User: The target is coenzyme PQQ synthesis protein D (PqqD) from Paenibacillus, and the binder is a nanobody.

Target sequence: MTNPIVSTAYRRAANAEAFEVEGQWVIMHADQYTITKLNEVGGLIWSKLGEEQTSEALVGAILDQYEITEPEAERDVDAFLTQLLQLGLIEYAG

Starting nanobody: DVQLVESGGGLVQPGGSLRLSCAASGRGVSSYSMGWFRQAPGKEREFIGAIASTGFLVYYALSEKGRFTISRDNSKNTLYLQMNSLRPEDTAVYYCAALRRARMRPSDIQYWGQGTLVTVSS

What is the site like?

Advisor: It combines a target strand, Tyr33 to Leu38, with the adjoining Asn39 and Val41 and a helical face bearing Asp76, Ala79, Phe80, Gln83, Gln86 and Leu87. The nanobody's CDR2 and nearby framework pair with the strand, while CDR2 and CDR3 reach the helix. Numbering is sequential along each chain, not an antibody scheme. Every structure and outcome here is computed rather than measured.

User: What does the mutation Y59N do?

Advisor: Predicted affinity increases greatly. In CDR2, Tyr59 rests against target Thr34, Thr36 and Leu87. Asn59 still reaches Leu87 and adds hydrogen bonds to both threonines and the target's Ile35 backbone, so a small amide seems to suit this polar strand. This candidate becomes the running best.

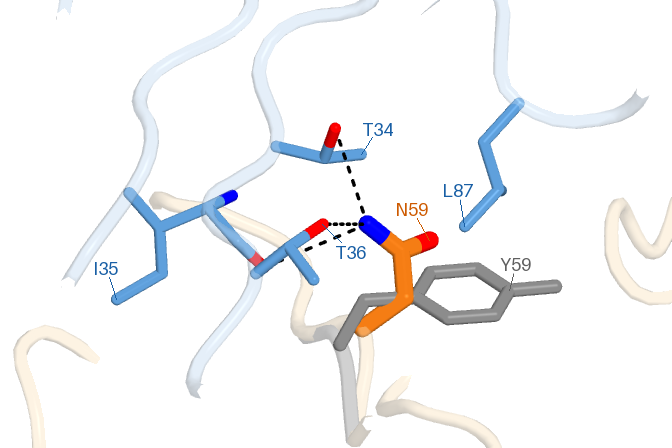
Y59N, with the old side chain gray, the new one orange, and target Thr34, Ile35, Thr36 and Leu87 blue. In every panel, a dashed line is a polar contact in that particular model; the text follows the consensus of the predictions, so the two can differ.

User: How about M34L, N59Y and R103S?

Advisor: Predicted affinity is about the same, so the running best stays. Restoring Tyr59 gives up the asparagine's hydrogen bonds. In CDR3, Ser103 loses the arginine's contacts with target Gln32 and Leu87, while binder Met104 settles against target Gln32 and Thr34, perhaps compensating. Binder position 34, in CDR1, makes no lasting contact either way.

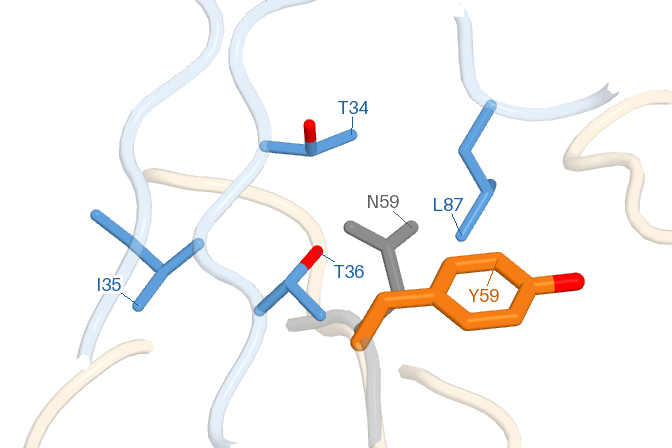
N59Y beside target Thr34, Ile35, Thr36 and Leu87.

User: And N59Y and R103S with I109V?

Advisor: This is a better predicted binder, and all three mutations carry forward into the running best. Tyr59 again forfeits the hydrogen bonds, and Ser103 only grazes target Leu87, but binder Leu57, Ala102 and Met104 gain contacts with target Leu38, Gln86 and Gln32, respectively. The differences from the previous candidate, at binder positions 34 and 109, lie off the interface, so their direct contacts cannot explain the gain.

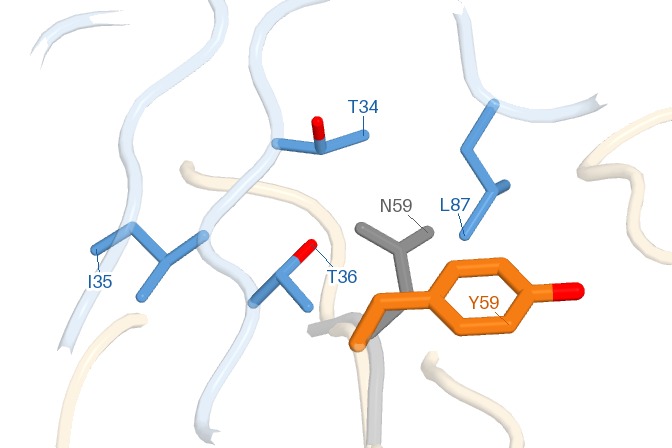
N59Y among target Thr34, Ile35, Thr36 and Leu87.

User: What happens with S53R?

Advisor: Predicted affinity decreases sharply. Ser53 in CDR2 hydrogen-bonds to target Gln83, whereas arginine merely brushes that residue and Ala79. Neighboring binder Thr54 also stops nestling against Gln83. The long side chain probably fits badly so near the helix.

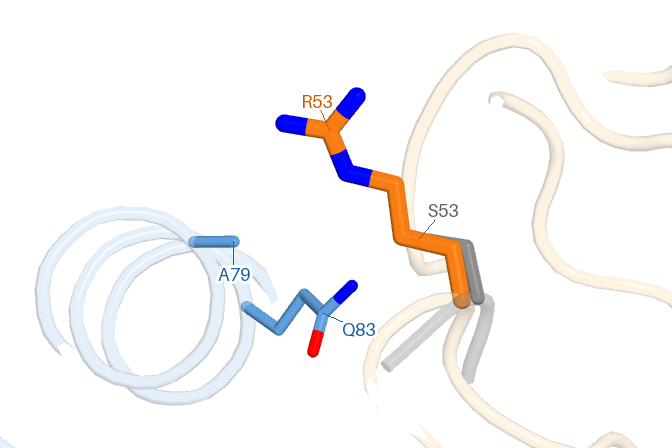
S53R near target Ala79 and Gln83.

User: What about G55L, F56A and A102T?

Advisor: The candidate is a poorer predicted binder. Binder Phe56 lies against target Asn39, Val41, Asp76 and Phe80; alanine keeps only the backbone bond to Asn39 and the Phe80 contact. Leu55 loses glycine's backbone bond to Asn39. Thr102 adds a hydrogen bond to target Gln86, apparently too little to offset the CDR2 losses.

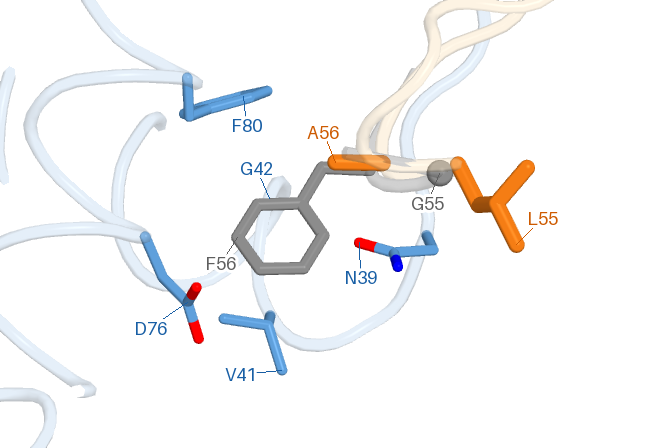
F56A and G55L with target Asn39, Val41, Asp76 and Phe80.

User: How do G55R, L57W and V58L fare?

Advisor: Predicted affinity decreases greatly, and the nanobody cannot be placed reliably. In the running best, Gly55 and Val58 make backbone bonds to target Asn39 and Lys37, while Leu57 sits among target Thr36, Leu38, Phe80 and Leu87. Enlarging all three may crowd this stretch.

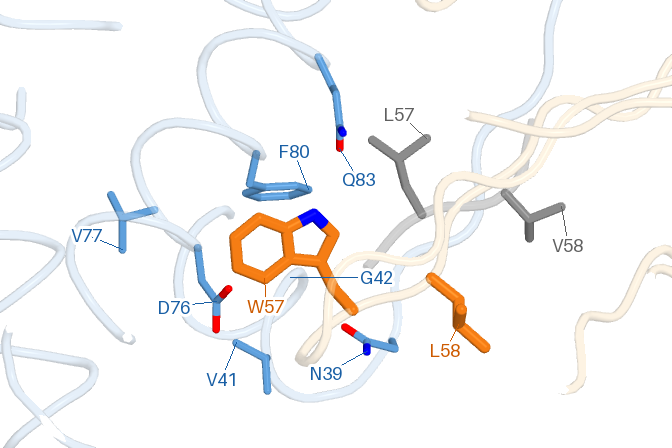
L57W and V58L overlaid on the earlier pose, with target Asn39, Val41, Phe80 and Gln83.

User: And S53P, F56L and Y59G?

Advisor: This is a much poorer predicted binder, with no dependable pose from which to read contacts. Proline lacks the hydroxyl of Ser53, which bonds to target Gln83, leucine offers less surface than Phe56, and glycine has no side chain to cover target Thr36 and Leu87. Any of these could contribute.

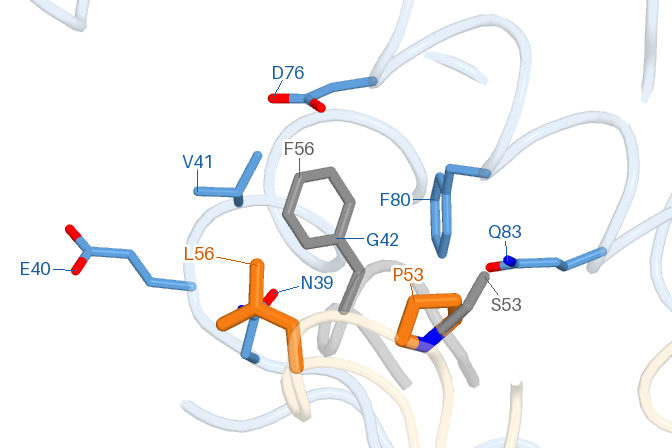
F56L and S53P overlaid on the earlier pose, with target Asn39, Val41, Phe80 and Gln83.

User: What do F56Y, Y59R and R101H give?

Advisor: A large decrease in predicted affinity. Tyr56 keeps phenylalanine's contacts, reaches target Gly42 and Ile45, and hydrogen-bonds to Asp76. Arg59 leaves target Thr36 and bonds to Gln32 and Thr34, while His101 touches target Gln86 as arginine does. However, binder Ala52 and Thr54 lose contacts with the helix, including Thr54's bond to Gln83. The new interactions may come at the cost of unseating CDR2.

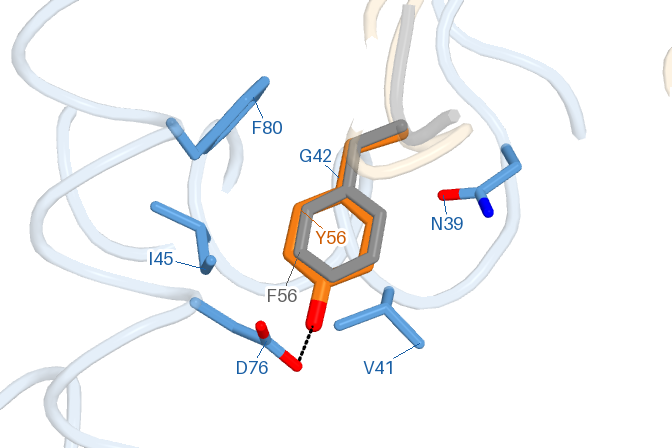
F56Y with target Asn39, Val41, Gly42, Ile45, Asp76 and Phe80.

User: What about G55L, F56E and L57Y?

Advisor: Predicted affinity decreases steeply. Glu56 has no stable contact, and Leu55 takes over phenylalanine's patch on target Val41, Asp76 and Phe80. Tyr57 keeps leucine's partners and bonds to target Gln83, but binder Ser53 and Thr54 lose their own bonds to it. The loop appears to rearrange unfavorably.

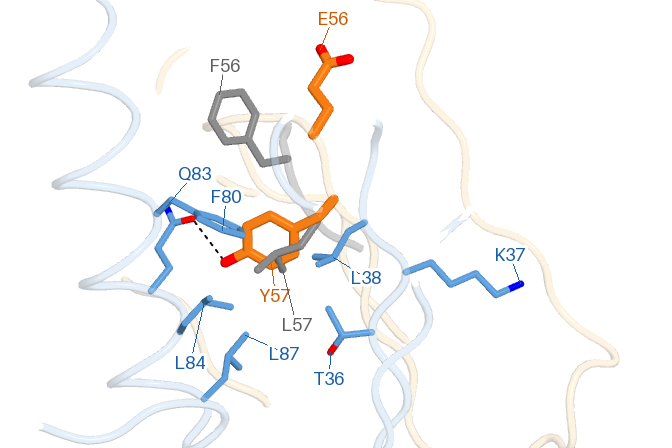
L57Y and F56E with target Thr36, Leu38, Phe80, Gln83 and Leu87.

User: What does F56E do alone?

Advisor: It makes a far poorer predicted binder, whose position on the target is uncertain. A negative charge replaces the ring lying against target Val41, Phe80 and Asp76. Lost hydrophobic contact and repulsion from the aspartate are both plausible causes.

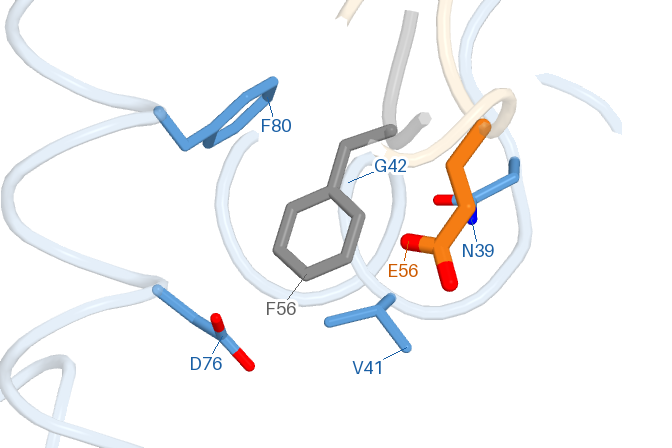
F56E overlaid on the earlier pose, with target Asn39, Val41, Asp76 and Phe80.

User: How about F56M, L57V and Y59R?

Advisor: Predicted affinity decreases greatly. Met56 retains phenylalanine's partners, but the shorter Val57 loses target Thr36 and Leu87 while gaining Leu84. Arg59 again trades target Thr36 for Gln32 and Thr34, and binder Thr54 comes away from the helix. Both Arg59 candidates disturb Thr54, although neither isolates the arginine.

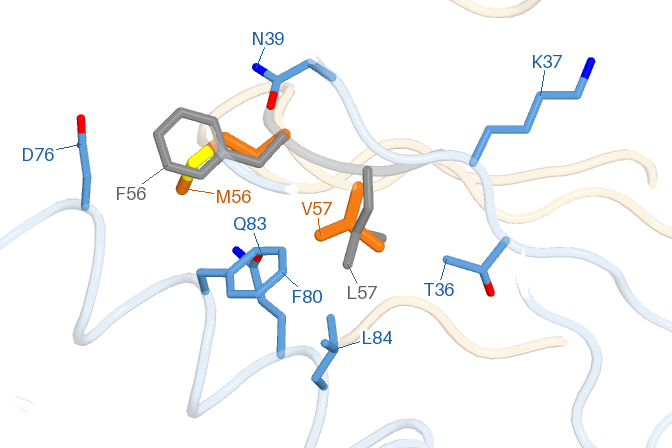
F56M and L57V with target Thr36, Asn39, Asp76, Phe80 and Leu84.

User: And G55D, L57Y and A102V?

Advisor: The result is a much poorer predicted binder. Asp55 preserves the backbone bond to target Asn39, but Val102 loses alanine's hold on target Gln86. Tyr57 again bonds to target Gln83 while binder Ala52 and Ser53 let go of it, suggesting that tyrosine competes with its own loop.

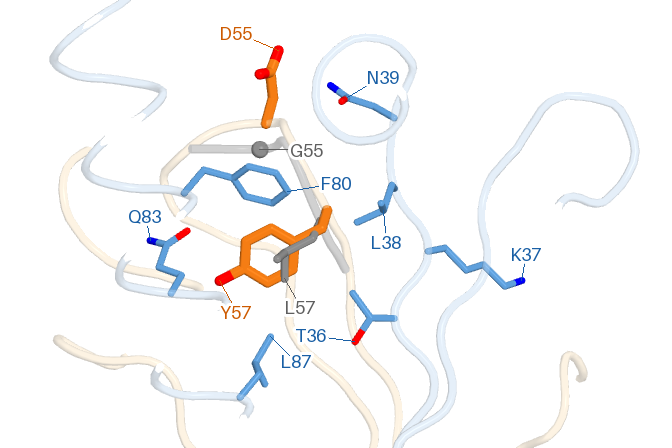
L57Y and G55D with target Leu38, Asn39, Phe80, Gln83 and Leu87.

User: What follows from L57V, V58T and M104P?

Advisor: Predicted affinity decreases. Val57 no longer reaches target Thr36 or Leu87. Thr58 keeps the backbone pairing with target Lys37 but stops resting against it, and Pro104 retains target Thr34 but not Gln32. Binder Gly55 also loses its bond to target Asn39. These scattered losses probably add up.

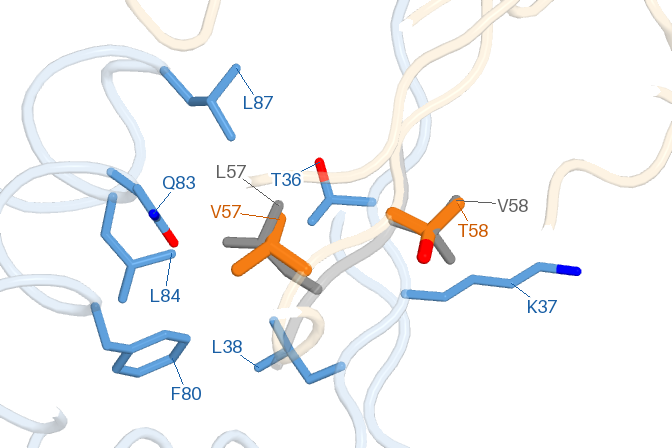
L57V and V58T with target Thr36, Lys37, Leu38, Phe80 and Leu87.

User: What about F56W, S103R and M104L?

Advisor: This candidate is a poorer predicted binder. Trp56 extends to target Ile45 and Val77, Arg103 bonds to the target's Gln86 backbone, and Leu104 loses target Gln32. Binder Ser33 gains a bond to target Gln83, while binder Thr54 loses its own and shifts toward target Asp76. The larger ring may displace CDR2, but its effect is not isolated.

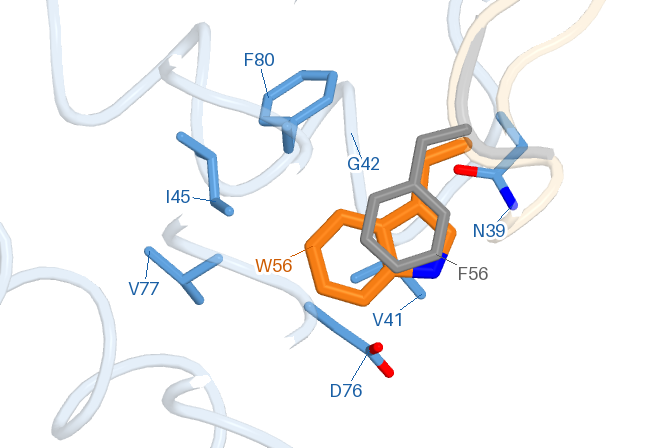
F56W with target Val41, Ile45, Asp76, Val77 and Phe80.

User: How does Y59W fare?

Advisor: Predicted affinity is essentially unchanged, and the running best stays. Tryptophan covers target Thr36 and Leu87 as tyrosine does, so there seems to be room for either ring. Binder Leu57 gains contact with target Gln83, while Ala52, Ser53 and Thr54 of the binder lose some helix contacts without evident net cost.

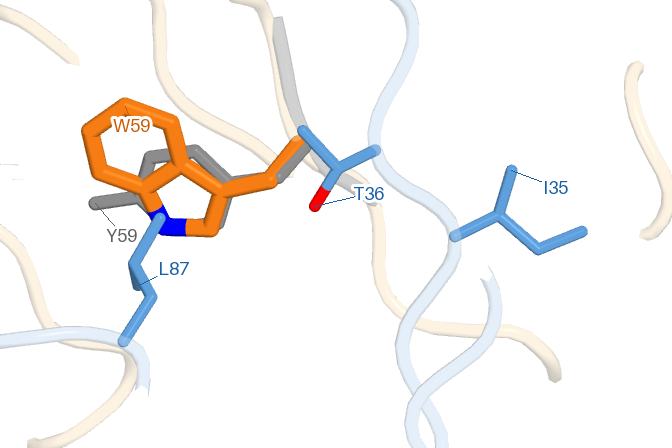
Y59W beside target Ile35, Thr36 and Leu87.

User: And L57D?

Advisor: Predicted affinity decreases sharply. Aspartate keeps target Phe80 but abandons Thr36, Leu38 and Leu87. It bonds to target Gln83, which loses its bonds to binder Ser53 and Thr54. A charge is probably costly in this largely hydrophobic groove between strand and helix.

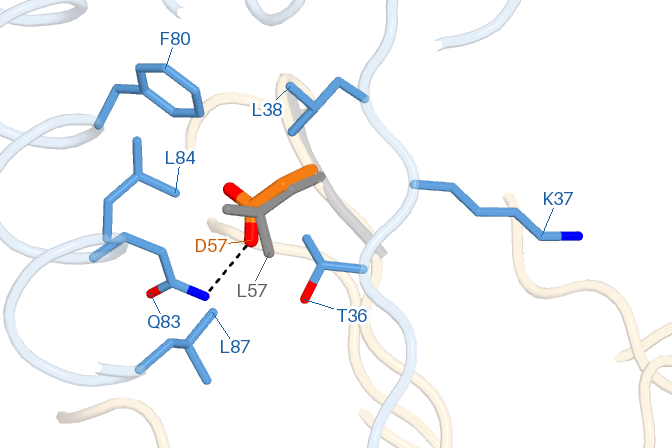
L57D with target Thr36, Leu38, Phe80, Gln83 and Leu87.

User: What does P106A do?

Advisor: Predicted affinity holds about level, and the mutation is not kept. Neither proline nor alanine at this CDR3 position stays in touch with the target, which fits the lack of effect.

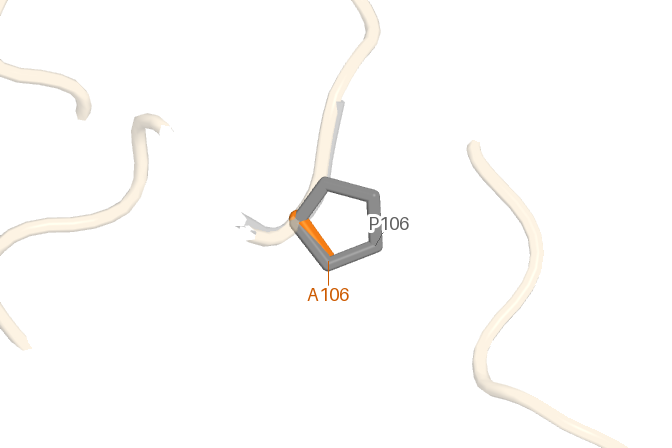
P106A, with no target residue close enough to draw.

User: Which candidate ranks highest overall?

Advisor: The one made by N59Y, R103S and I109V. With Tyr59 restored, it differs from the start only by R103S and I109V. It is a far better predicted binder than the start, with a confidently modelled interface.

Its sequence: DVQLVESGGGLVQPGGSLRLSCAASGRGVSSYSMGWFRQAPGKEREFIGAIASTGFLVYYALSEKGRFTISRDNSKNTLYLQMNSLRPEDTAVYYCAALRRASMRPSDVQYWGQGTLVTVSS

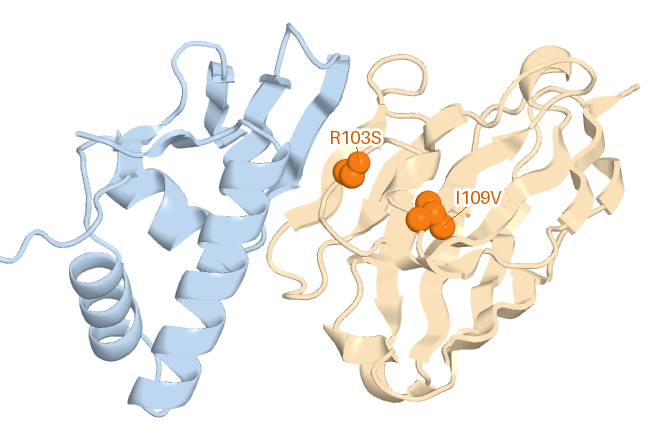
The whole final complex, with the target pale blue, the binder pale orange and side chains that differ from the start as orange spheres.

User: What does this target want from a binder?

Advisor: The predictions favor an interface carried by CDR2 and nearby framework, with binder Phe56, Val58, Tyr60 and Leu62 pairing backbone to backbone along target Tyr33 to Asn39. They favor hydrophobic Phe56 and Leu57 against target Phe80, and small, polar Ser53 and Thr54 beside target Gln83, although Y59W shows that Ser53's bond can be lost without a predicted penalty.

Binder position 59 accepts tyrosine or tryptophan. Asparagine is strongly favored there in the starting background, but is untested alongside Ser103 and Val109. That CDR3 pair is favored together, with binder Ala102 against the helix and Met104 against target Gln32 and Thr34.

The predictions argue against acidic residues at binder positions 56 and 57 and arginine at 53. Less certainly, because these mutations come in groups, they disfavor replacing Gly55, resizing Phe56 or Leu57, and putting arginine at 59. Extra hydrogen bonds seem of little help when CDR2 loses its seat on the helix.